# A nanobody against a bacterial cold-shock domain

Target, a bacterial CSD domain-containing protein: MATGRVKWFNEVKGFGFIEDETGVDVFVHYTAVLDRDNKILPEGEMVEYNKLDTERGPQAEAVRLLNERPKEL

Starting nanobody: EVQLLESGGGEVQPGGSLRLSCAASGSIFENHIMSWYRQAPGKQREWVSTITDEGHRSYAESVKGRFTISRDNAKNTLYLQMSSLRAEDTAVYYCARESEDGPFSPSEDDYWGQGTLVTVKP

The site lies mainly on the target's β-strands, where aromatic W8, F15, F17 and F27 are accompanied by polar K7, N10, D25 and H29. Target loops add K13 and R56. Numbering is sequential along each chain and follows no antibody scheme.

None of these binders has been made or tested; structures and outcomes alike are computed.

## 1. R57T + S58A + S105G

With R57T + S58A + S105G, predicted binding improves on the start, and the edits are carried forward. In CDR2, T57 keeps a backbone hydrogen bond to target K7 and adds one to W8. Binder A58 gives up serine's bond to target W8 but still rests against F17 and D25. Binder G105, like serine, only grazes target R56. Better backbone pairing may explain the gain, though no edit is isolated.

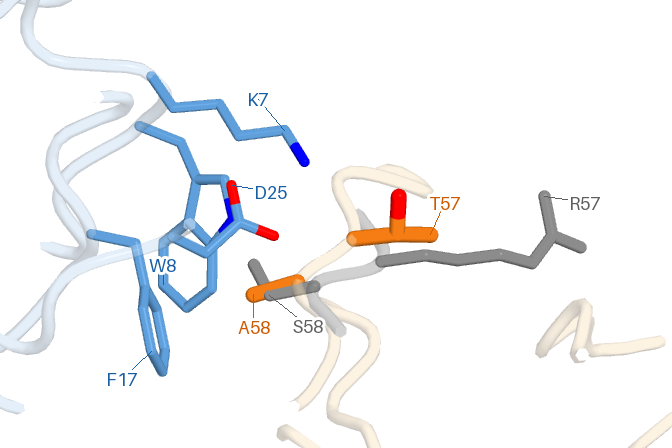
S58A and R57T, with old side chains gray, new ones orange, and target K7, W8, F17 and D25 blue. Dashes in these pictures mark polar contacts in a single prediction; the description keeps to bonds found in a majority of the models.

## 2. I33L + E100Q

Consider I33L + E100Q: relative to the best design so far, predicted affinity is lowered. In CDR1, L33 retains target K13 and F15 but loses N10, while Q100 in CDR3 stays marginal. Leucine branches farther from the backbone than isoleucine and may fit less closely.

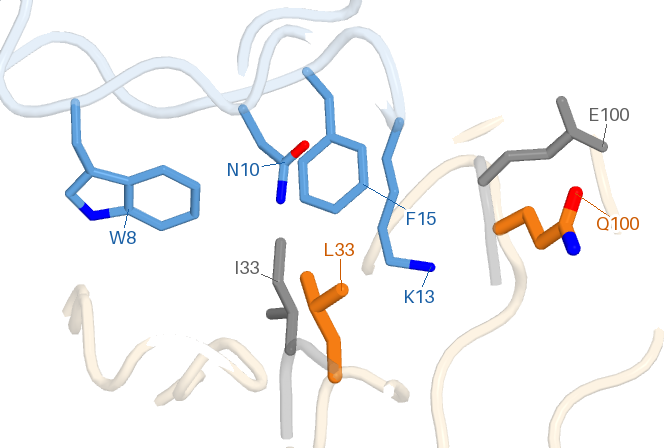
I33L and E100Q with target W8, N10, K13 and F15.

## 3. I33L + A58Q + S99F

The I33L + A58Q + S99F variant is predicted to bind far less strongly than the best design so far. No reliable complex emerges. Glutamine may be too long to replace binder A58 against target F17 and D25, but no contacts confirm this.

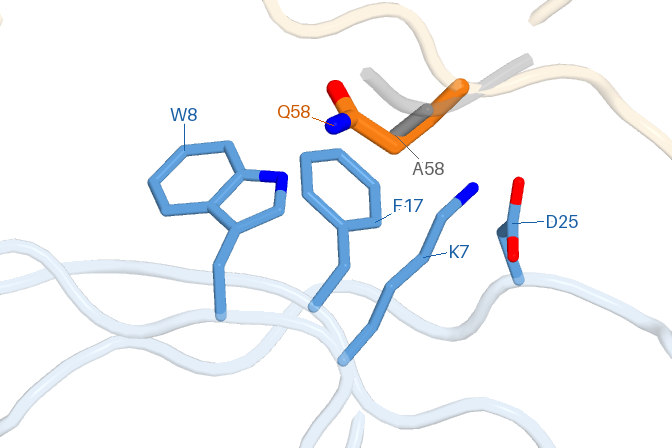
A58Q with target K7, W8, F17 and D25.

## 4. P103Y + F104Q + G105E

The P103Y + F104Q + G105E variant should bind less avidly than the best design so far. In CDR3, Y103 gains hydrogen bonds to target R56 but loses proline's contact with F15. Binder Q104 meets target H29, abandoning F27, R56 and G57, and binder E105 has no lasting partner. The new polar bonds apparently fail to repay the lost packing.

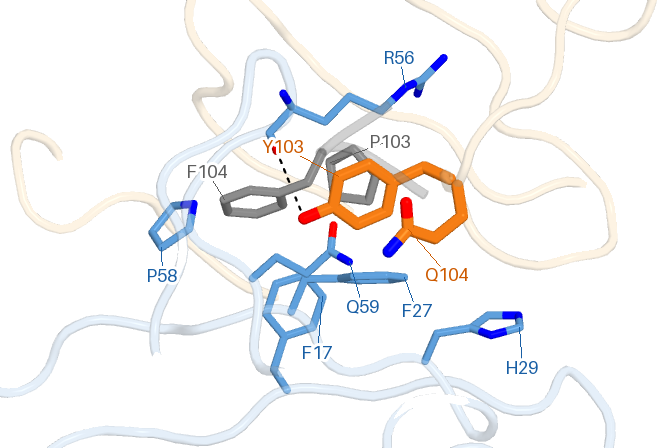
F104Q and P103Y with target F17, F27, H29 and R56, the old binder overlaid on the new pose.

## 5. H32Y + P103F + F104L

Computed affinity following H32Y + P103F + F104L turns out lower than that of the best design so far. Binder P103 lay against target F15, F17 and F27, whereas F103 finds no stable contact, nor does binder Y32. Binder L104 keeps only target F27. Poorer coverage of the aromatic surface is a plausible cause.

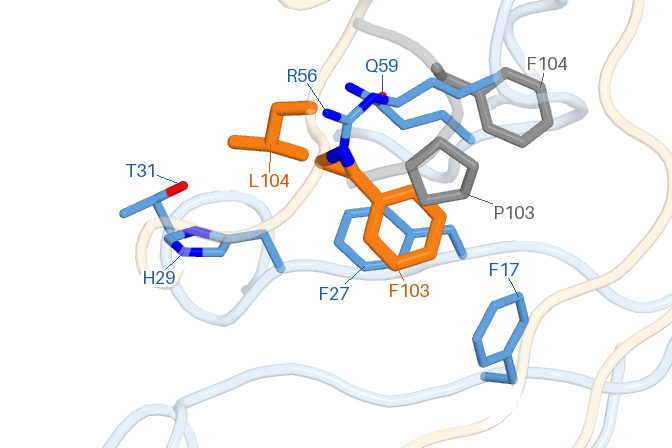
F104L and P103F with target F17, F27, H29 and R56, the old binder overlaid on the new pose.

## 6. I33L + D53S + G105A

With I33L + D53S + G105A, predicted binding deteriorates relative to the best design so far. Binder L33 holds target F15 but loses N10 and K13, and binder S53 no longer brushes N10. A new backbone bond from binder A105 to target R56 seems insufficient compensation.

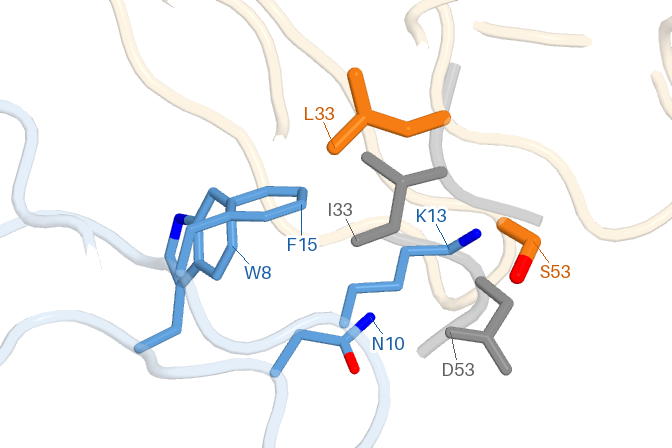
I33L and D53S with target W8, N10, K13 and F15.

## 7. H32Y + T52D + P103F

Consider H32Y + T52D + P103F: predicted affinity is raised over the best design so far, and the edits are kept. In CDR2, D52 preserves threonine's packing against target W8 and adds a hydrogen bond to N10, whose amide suits a carboxylate partner. Binder D53 also bonds to N10, and binder N31 gains a backbone bond to target K13. Binder F103 retains only target F27, while binder Y32 has no steady partner. Since variant 5 shares H32Y + P103F, T52D is the likeliest contributor, although that comparison also involves F104L.

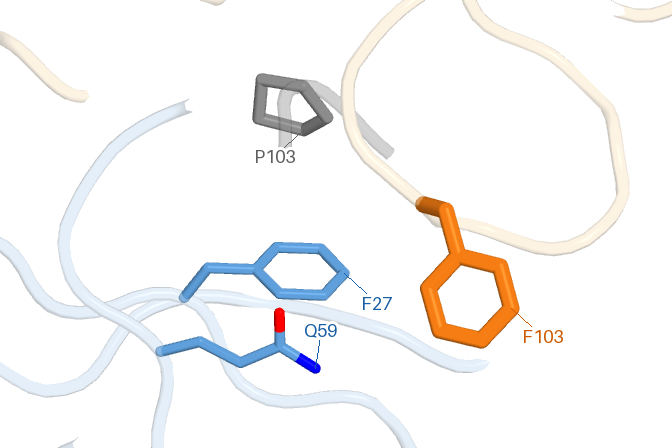
P103F with target F27 and Q59, the old binder overlaid on the new pose.

## 8. N31Q + D52H + F103Y

The N31Q + D52H + F103Y variant is expected to bind far less strongly than the best design so far. Its placement is uncertain, so the cause is unresolved. The bulkier histidine may disrupt the bond that binder D52 made to target N10.

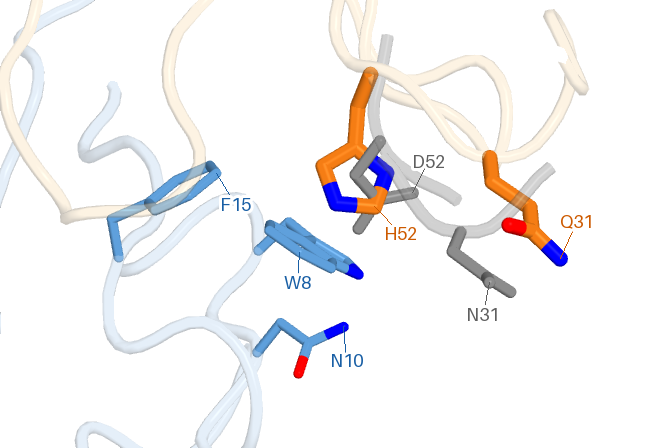
D52H and N31Q with target W8, N10 and F15.

## 9. T57Y + E100R + G105F

The T57Y + E100R + G105F variant should bind less avidly than the best design so far. Binder Y57 keeps the backbone bonds to target K7 and W8, binder R100 still skims target K13, and binder F105 loses only a glancing contact with target R56. These contacts do not explain the decline.

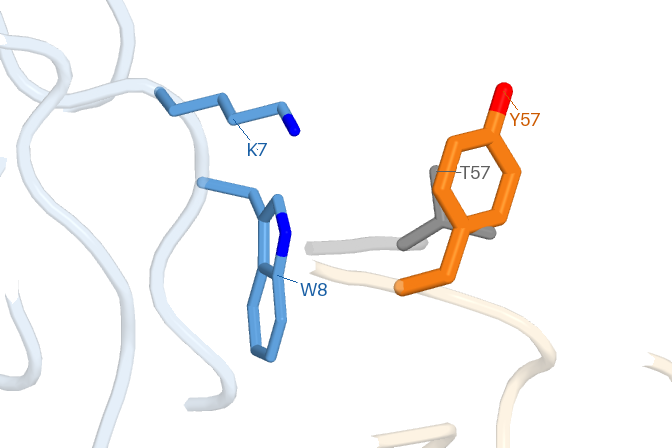
T57Y with target K7 and W8.

## 10. Y32F + D52N + T57M

Computed affinity following Y32F + D52N + T57M falls far below that of the best design so far. No dependable binding geometry is found. Asparagine nearly matches aspartate in shape, so the charge of binder D52 may matter beside target N10, but the other edits could share responsibility.

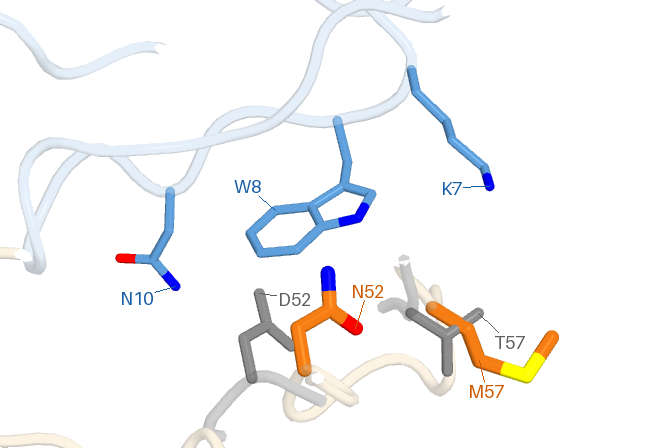
T57M and D52N with target K7, W8 and N10.

## 11. D52T + T57R + D101Y

With D52T + T57R + D101Y, predicted binding deteriorates against the best design so far. Binder T52 still touches target W8, but neither it nor binder D53 bonds to N10. Binder R57 loses the backbone bond to target W8, and binder Y101 the one to target H29. The thinner hydrogen-bond network probably accounts for the loss.

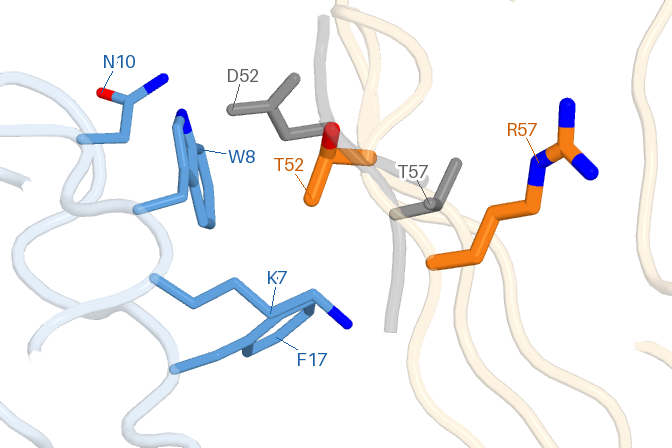
D52T and T57R with target K7, W8, N10 and F17.

## 12. I33V + F104L

Consider I33V + F104L: modelled affinity rises above the best design so far, and both edits are carried forward. Binder V33, smaller but still β-branched, retains target K13 and F15. Binder L104 trades packing against target R56 for F27 while keeping its backbone bond to R56. Binder F103 now reaches target H29, and binder D53 meets target K13. The smaller side chains may let the loops settle closer. F104L also appears in variant 5, so its value may depend on its neighbours.

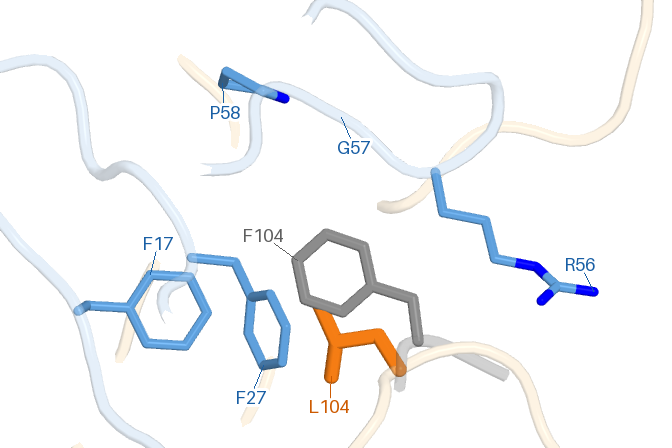
F104L with target F17, F27, R56, G57 and P58.

## 13. D52S + A58L

The D52S + A58L variant is predicted to bind far less strongly than the best design so far. It cannot be placed with confidence. Serine may fall short of target N10, and leucine may crowd target F17 and D25, but both ideas are conjecture.

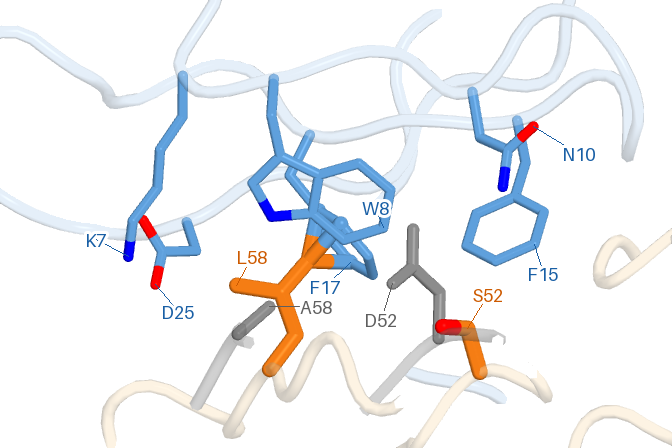
A58L and D52S with target W8, N10, F17 and D25.

## 14. V33M + D52I + D53W

The V33M + D52I + D53W variant should bind far less avidly than the best design so far. Replacing the binder's paired aspartates with hydrophobic residues removes their bonds to target N10. The nanobody shifts, M33 moving from target K13 and F15 to F27, which binder L104 releases. The lost bonds may have helped fix its orientation.

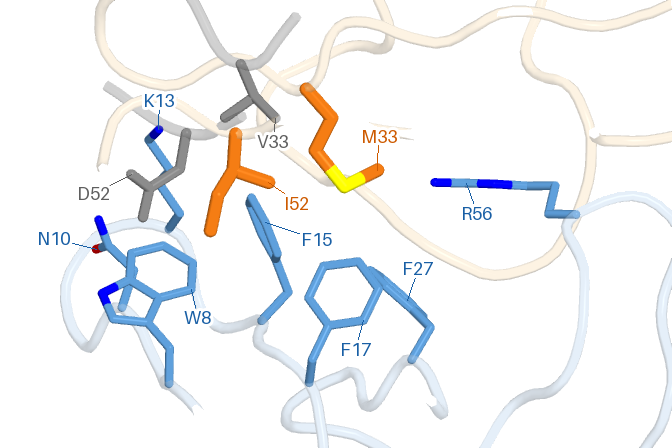
D52I and V33M with target W8, N10, K13, F15 and F27.

## 15. D52I + F103I

Computed affinity following D52I + F103I turns out far lower than that of the best design so far. Binder I52 touches target W8, N10, K13 and F15, yet its side chain cannot hydrogen-bond, and binder D53 also loses N10. Binder I103 leaves target F27 and scarcely reaches H29. Broader packing at 52 apparently cannot offset these losses.

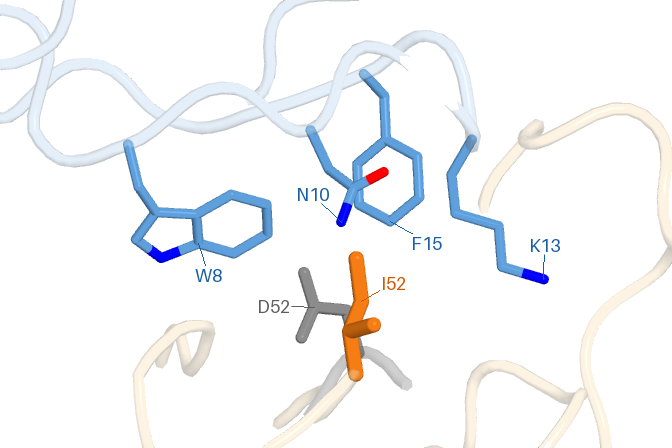
D52I with target W8, N10, K13 and F15.

## 16. V33I + G102T

With V33I + G102T, predicted binding deteriorates sharply from the best design so far. Binder I33, like valine, meets target K13 and F15. Binder G102 skimmed target K13, F15, F27 and H29, but threonine grazes only R56. Binder F103 and L104 lose target H29 and F27 respectively, suggesting that CDR3 needs glycine's smallness or flexibility.

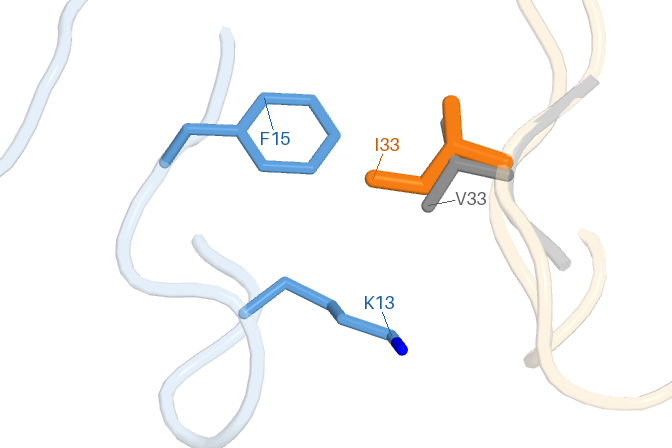
V33I with target K13 and F15.

## 17. A58M + D101A + G105N

Consider A58M + D101A + G105N: relative to the best design so far, predicted affinity is greatly lowered. Binder M58 leaves target D25 and spreads across W8, F15 and F17 in a shifted pose, with binder D52 losing W8. Binder A101 lacks the backbone bond to target H29, and binder N105 finds no lasting partner. The long methionine may pry CDR2 out of register.

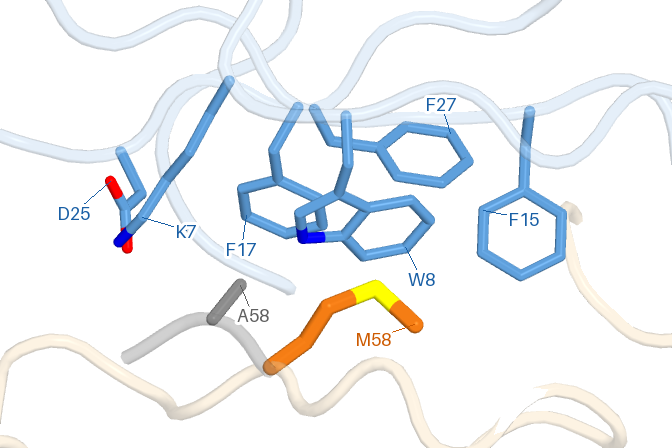
A58M with target W8, F15, F17 and D25.

## 18. N31D + A58S + G105S

The N31D + A58S + G105S variant is expected to bind less strongly than the best design so far. Binder D31 keeps the backbone bond to target K13, binder S105 still grazes target R56, and binder S58 even adds a hydrogen bond to target W8. The contacts leave the decline unexplained.

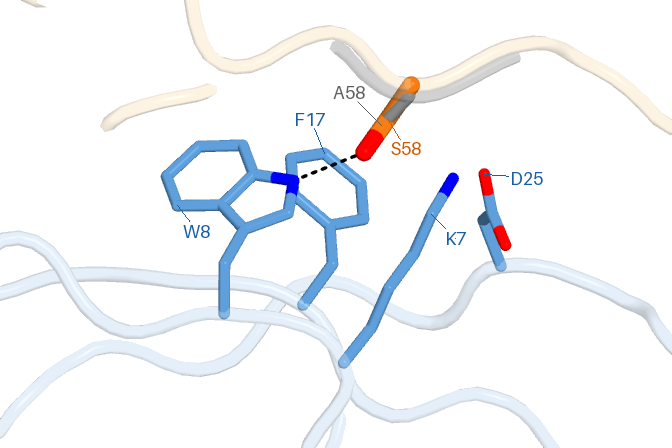
A58S with target K7, W8, F17 and D25.

## The resulting design

Variant 12 is the overall best, carrying I33V + H32Y + T52D + R57T + S58A + P103F + F104L + S105G. It is predicted to bind far better than the start, through a confidently modelled interface.

Final sequence: EVQLLESGGGEVQPGGSLRLSCAASGSIFENYVMSWYRQAPGKQREWVSTIDDEGHTAYAESVKGRFTISRDNAKNTLYLQMSSLRAEDTAVYYCARESEDGFLGPSEDDYWGQGTLVTVKP

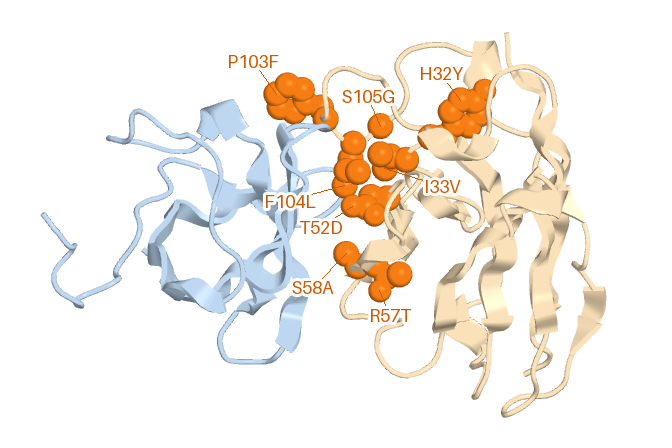
The final complex, with the target pale blue, the binder pale orange, and side chains that differ from the start as orange spheres.

## What the target wants

The predictions favor a CDR2 fitted closely to the target's strands. Aspartates at binder 52 and 53 bond to target N10, and a small alanine at binder 58 lies against target F17 and D25. Binder T57 and Y59 supply backbone bonds to target K7, W8 and D25. In the unedited framework, W47 covers target F17 and R56, and K64 forms salt bridges with target E19 and D25.

Elsewhere they favor a compact β-branched residue at binder 33, against target K13 and F15. In CDR3, the favored run is D101, G102, F103 and L104, which combines hydrophobic cover for target F27 with backbone bonds to target H29 and R56.

The binder changes to avoid are replacing D52, enlarging A58 or G102, and placing leucine or methionine at 33. Every variant with such a change has weaker predicted binding, although the edits always come in groups, so each single-position preference remains an inference.